The target is (R)-specific enoyl-CoA hydratase.

Target sequence: MSAQSLEVGQKARLSKRFGAAEVAAFAALSEDFNPLHLDPAFAATTAFERPIVHGMLLASLFSGLLGQQLPGKGSIYLGQSLSFKLPVFVGDEVTAEVEVTALREDKPIATLTTRIFTQGGALAVTGEAVVKLP

Starting nanobody, numbered sequentially rather than by an antibody scheme: QVQLVESGGGLVQSGDSLRLSCTASGRTSRIENMGWYRQAPGKRRELVADISIDGSTDYADSVKGRFTISRDNTKDTVYLQMNSLKPEDTAVYYCNAGLKGRSDAYWGKGTQVTVSS

All structures and outcomes here are computed predictions, untested by experiment.

## Candidate 1: A105V

Following A105V in CDR3, the nanobody is predicted to bind more weakly. Alanine grazes target G120 and A122, whereas valine packs against A122. Binder N33 loses its hydrogen bond to the target's L123 backbone, but the next candidate does too, so the cause is unclear.

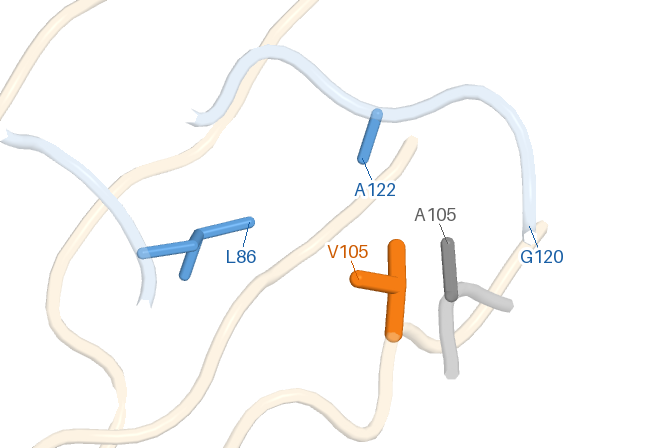
A105V beside target L86, G120 and A122, with the old side chain gray, the new orange and target residues blue. These views use one predicted model apiece and draw its polar contacts as dashes; the description keeps to bonds found in a majority of the models.

## Candidate 2: I53S/G98A/A105S

Our model estimates that I53S/G98A/A105S boosts binding, and this becomes the baseline. In CDR3, the added methyl of A98 meets target L86, and the S105 hydroxyl bonds to the target's G120 backbone. CDR2 position 53 makes no lasting contact either way. Credit cannot be divided among the three.

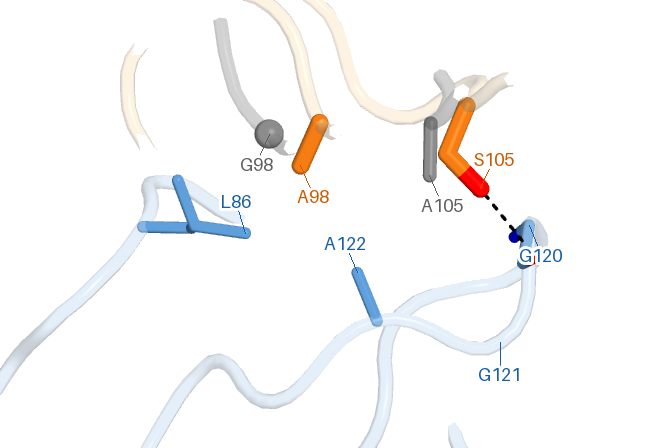
A105S and G98A with target L86, G120, G121 and A122.

## Candidate 3: N33K/G101F/S103L

For predicted binding, N33K/G101F/S103L is very harmful, leaving no reliable pose. In the baseline, N33 in CDR1 rests on target L86, and S103 hydrogen-bonds to target D92, which leucine's side chain cannot do. Phenylalanine also adds bulk at 101, near target F48.

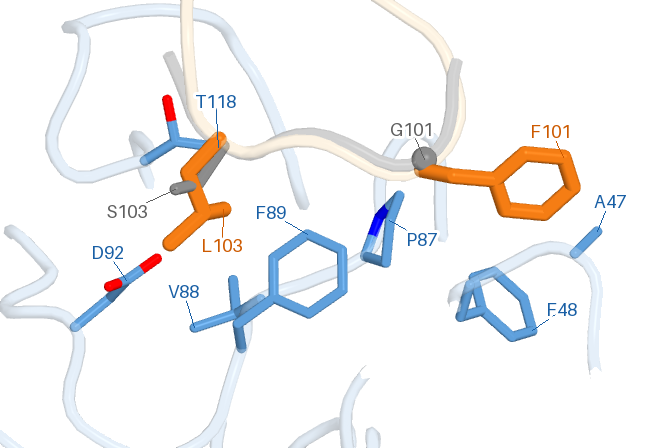
S103L and G101F on the baseline pose, near target F48, F89 and D92.

## Candidate 4: S103Y

Following S103Y, predicted binding is about as strong as before, and the baseline stands. Serine's hydrogen bonds with target D92 and T118 give way to aromatic packing against target F48, L86, P87 and F89. The new nonpolar contact may roughly offset the lost bonds.

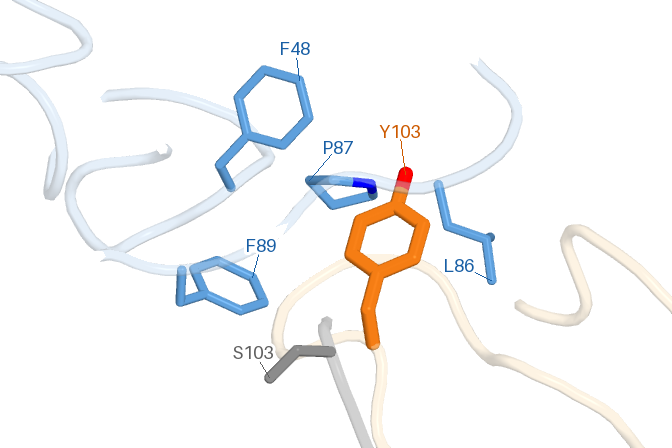
S103Y with target F48, L86, P87 and F89, the old binder overlaid on the new pose.

## Candidate 5: D50L/T57Y/R102N

Our model estimates that D50L/T57Y/R102N greatly diminishes binding. In CDR2, L50 adds contact with target K85 but removes a negative charge near that lysine, and binder D58 switches its salt bridge from target R115 to K85. Y57 and N102 contact little, while binder Y37 loses its packing on target F117.

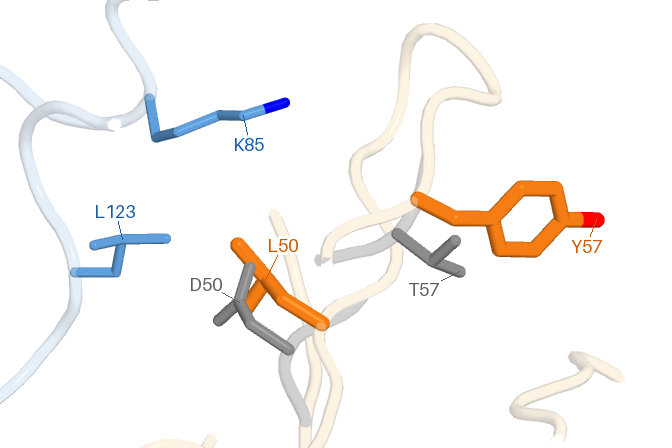
D50L and T57Y with target K85 and L123.

## Candidate 6: E32L

For predicted binding, E32L in CDR1 is beneficial, and it joins the baseline. Glutamate only brushes target L86, whereas leucine settles against target A47, F48 and P87, a nonpolar patch that plausibly suits it better. The pose also shifts, costing binder E46 its salt bridge with target K11 while binder R44 gains one with target E97.

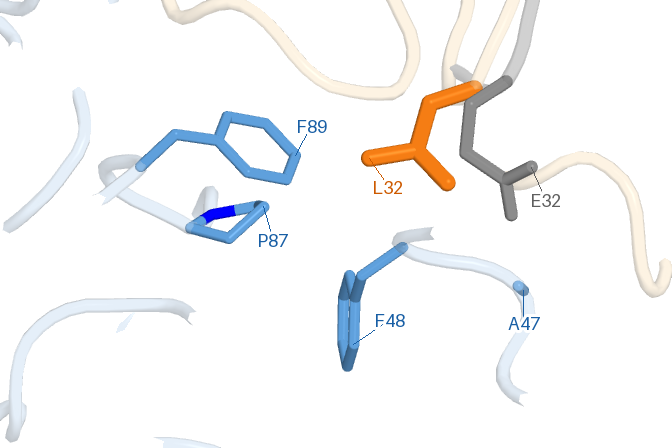
E32L with target A47, F48, P87 and F89, the old binder overlaid on the new pose.

## Candidate 7: N96R/L99A/S103I

Following N96R/L99A/S103I in CDR3, predicted binding is far weaker, with no dependable pose. N96 and L99 have little target contact to lose, but S103 now hydrogen-bonds with target F89, D92 and G120. Losing its hydroxyl may contribute, although the substitutions are not separated.

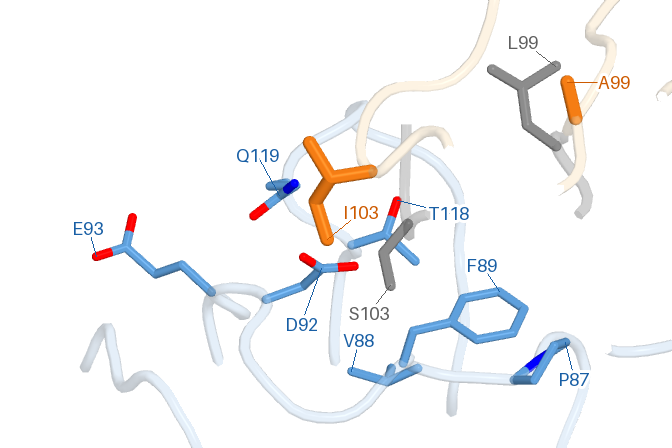
S103I and L99A on the baseline pose, near target F89, D92 and T118.

## Candidate 8: S103T

Our model estimates that S103T diminishes binding. Threonine keeps the bonds to target F89 and D92 and adds packing on target V88, but loses the backbone bond to target G120. Binder D104 and S105 also lose contacts, suggesting that the extra methyl disturbs the loop's fit.

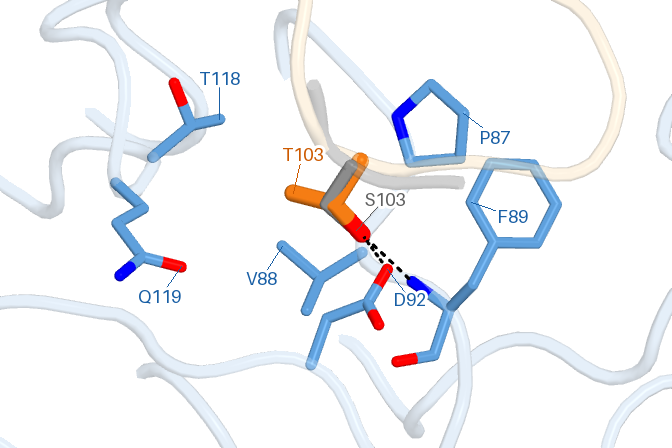
S103T with target V88, F89, D92 and T118.

## Candidate 9: D104E

For predicted binding, D104E in CDR3 is harmful. Aspartate hydrogen-bonds to target Q119, which glutamate merely skims, and binder W107 stops packing on target G121. With charge conserved, the added length is the likely problem.

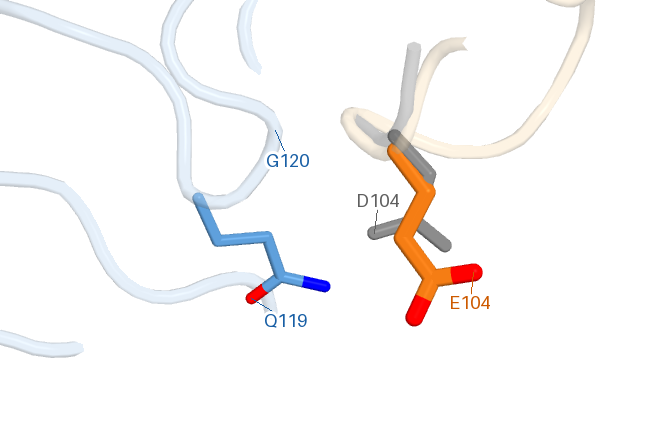
D104E with target Q119 and G120.

## Candidate 10: L32K/A98G/S105A

Following L32K/A98G/S105A, the nanobody is predicted to bind far more weakly. K32 bonds to the target's K85 backbone instead of covering the nonpolar patch, while the two reversions loosen contact with target L86 and G120. The pose shifts, and binder R30 loses its salt bridge with target E49.

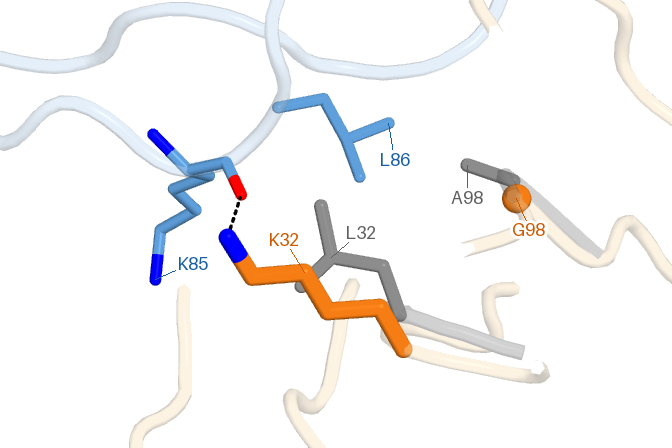
L32K and A98G with target K85 and L86, the old binder overlaid on the new pose.

## Candidate 11: L32W/K100M/R102K

Our model estimates that L32W/K100M/R102K sharply diminishes binding, and no credible pose emerges. Tryptophan may be too large for leucine's place, and methionine removes a positive charge beside target E49. The replaced R102 makes only marginal contact.

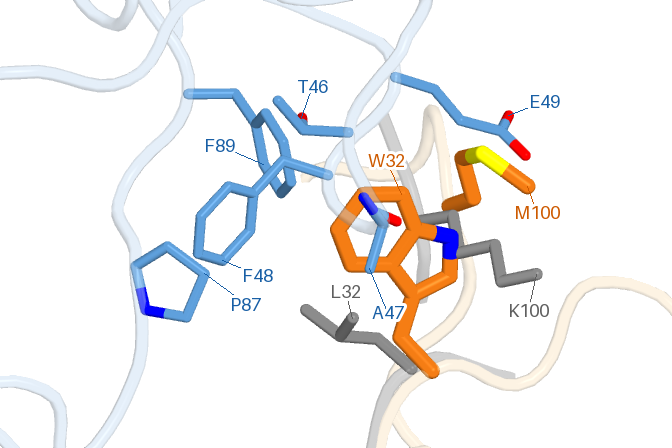
L32W and K100M on the baseline pose, near target A47, F48, E49 and P87.

## Candidate 12: G101P/D104N/S105D

For predicted binding, G101P/D104N/S105D is very harmful. Proline, lacking an amide hydrogen, packs on target A47, F48 and E49 but loses glycine's backbone bonds with target F48 and R50. N104 loses the bond to target Q119, D105 gains one to target T118, and the pose moves.

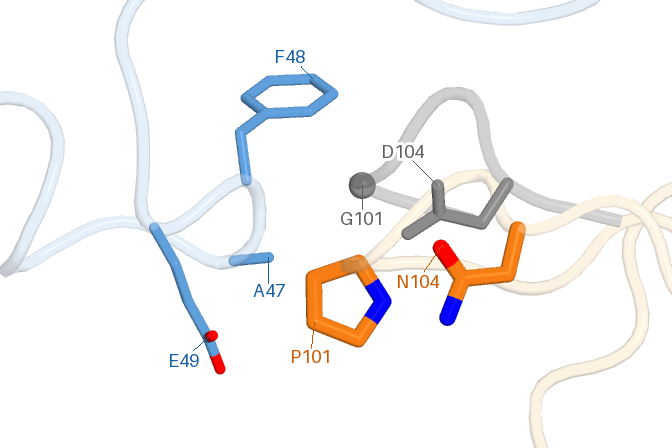
G101P and D104N with target A47, F48 and E49, the old binder overlaid on the new pose.

## Candidate 13: R102D

Following R102D in CDR3, predicted binding is far stronger, making this the baseline. Both residues make only glancing contact, but they lie near target R50, so the charge reversal may relieve repulsion. The pose shifts as well: binder L32 leaves target A47, F48 and P87 for L86, binder N33 bonds to the target's K85 backbone, and binder Y37 regains target F117.

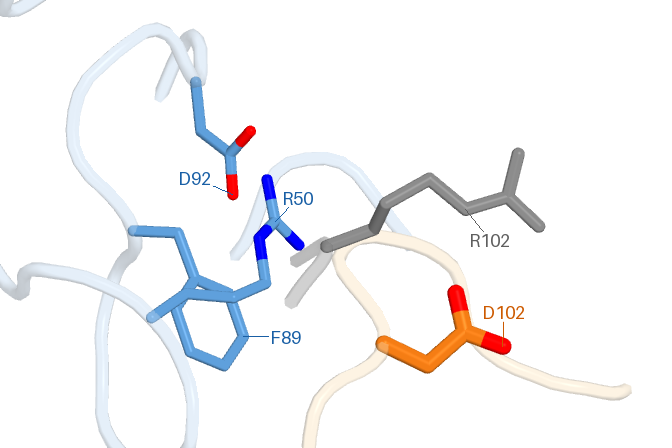
R102D with target R50, F89 and D92.

## Candidate 14: G101L

Our model estimates that G101L greatly diminishes binding. Leucine keeps the backbone bond to target R50 and adds packing on target E49 and R50. However, the pose shifts, breaking the bonds from binder R30 to target E49 and binder N33 to target K85. The loop may need glycine's small size or flexibility.

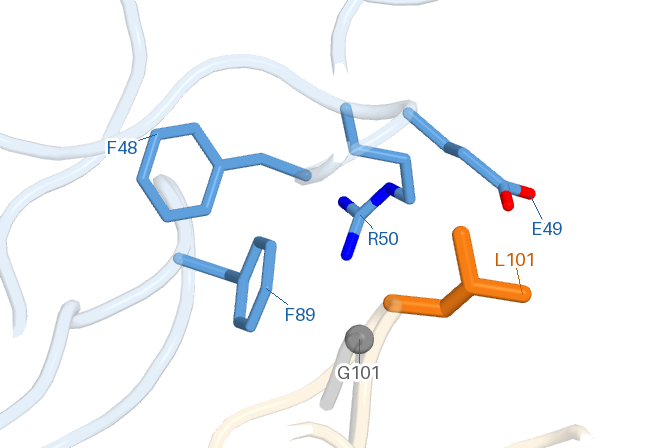
G101L with target F48, E49, R50 and F89.

## Candidate 15: N96F/G101M/D104S

For predicted binding, N96F/G101M/D104S is severely harmful, and no trustworthy pose remains. N96 and D104 hardly contact the target in this baseline. Replacing G101, which bonds to target R50, is a plausible cause given the leucine result.

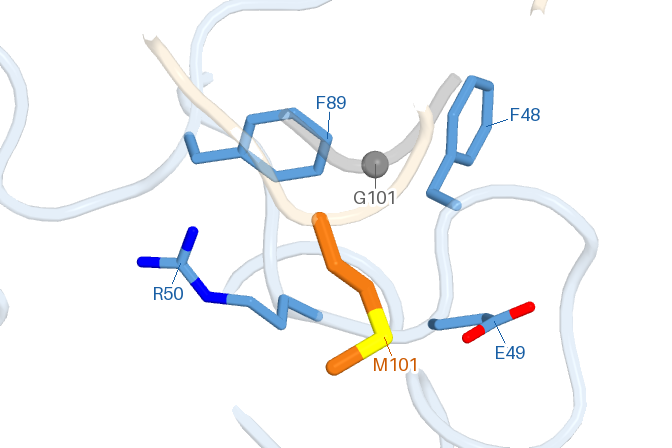
G101M with target F48, E49, R50 and F89.

## Candidate 16: K100R/G101W/S105N

Following K100R/G101W/S105N, predicted binding is much weaker. R100 retains lysine's charge but not its salt bridge with target E49. W101 packs on target A47 and F48 without bonding to R50, while N105 still rests on target G120. Bulk at 101 may again displace the loop.

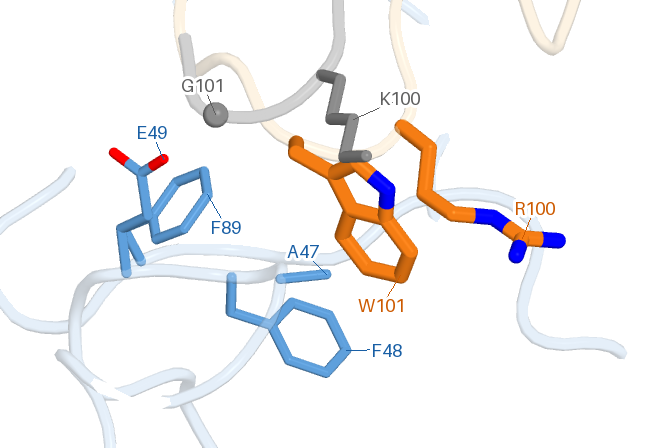
G101W and K100R with target A47, F48, E49 and F89.

## Candidate 17: D58E/D102R/S105D

Our model estimates that D58E/D102R/S105D greatly diminishes binding. In CDR2, E58 pairs with target R115 instead of K85, and D105 adds hydrogen bonds to target T118 and A122. Binder K100 loses its packing on target A47 and E49. Undoing the favorable R102D probably contributes, though the other substitutions may too.

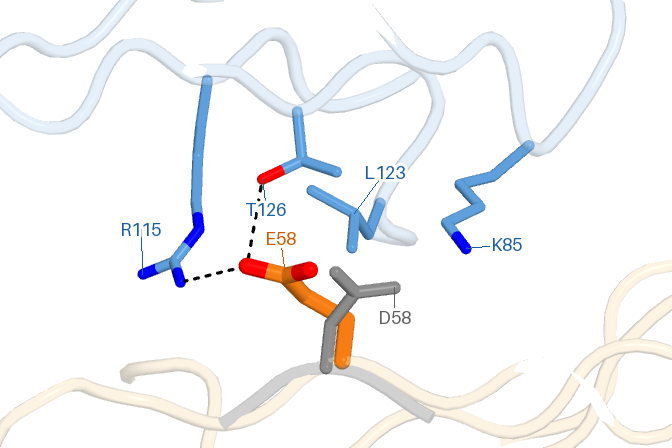
D58E with target K85, R115, L123 and T126.

## Interface preferences

Candidate 13 is the best design, carrying E32L/I53S/G98A/R102D/A105S, and is predicted to bind far better than the starting nanobody.

Final sequence: QVQLVESGGGLVQSGDSLRLSCTASGRTSRILNMGWYRQAPGKRRELVADISSDGSTDYADSVKGRFTISRDNTKDTVYLQMNSLKPEDTAVYYCNAALKGDSDSYWGKGTQVTVSS

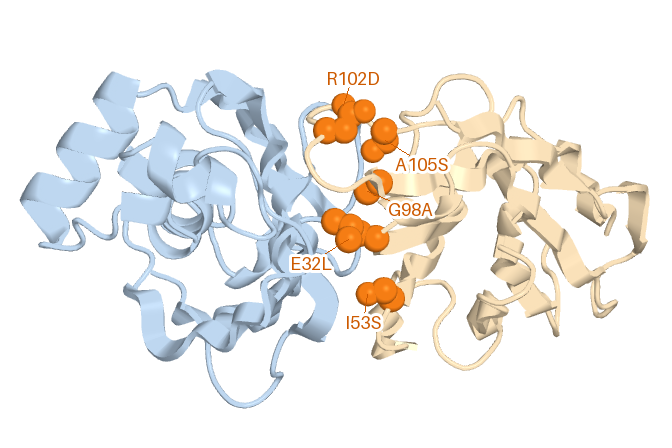
The final complex, with the target pale blue, the binder pale orange and substituted side chains as orange spheres.

The predictions favor nonpolar packing bordered by complementary charges. Binder L32, N33 and A98 cover target L86, while framework Y37 and L47 meet target F117. Binder R30 and K100 pair with target E49, binder D58 with target K85, and binder E46 with target K11. The last two pairs vary with the pose, and most of these contacts are not tested individually.

The clearest preferences are leucine over glutamate at binder position 32, aspartate over arginine at 102 near target R50, and glycine at 101, where every replacement occurs in a much poorer candidate. Small polar S103 bonds with target R50, D92 and G120, although tyrosine is tolerated in an earlier baseline. S105 and W107 lie against target G120 and G121. The predictions discourage bulk at 101, branching at 103 or 105, and a longer acid at 104: added packing is of little use if it unsettles the fit of CDR3.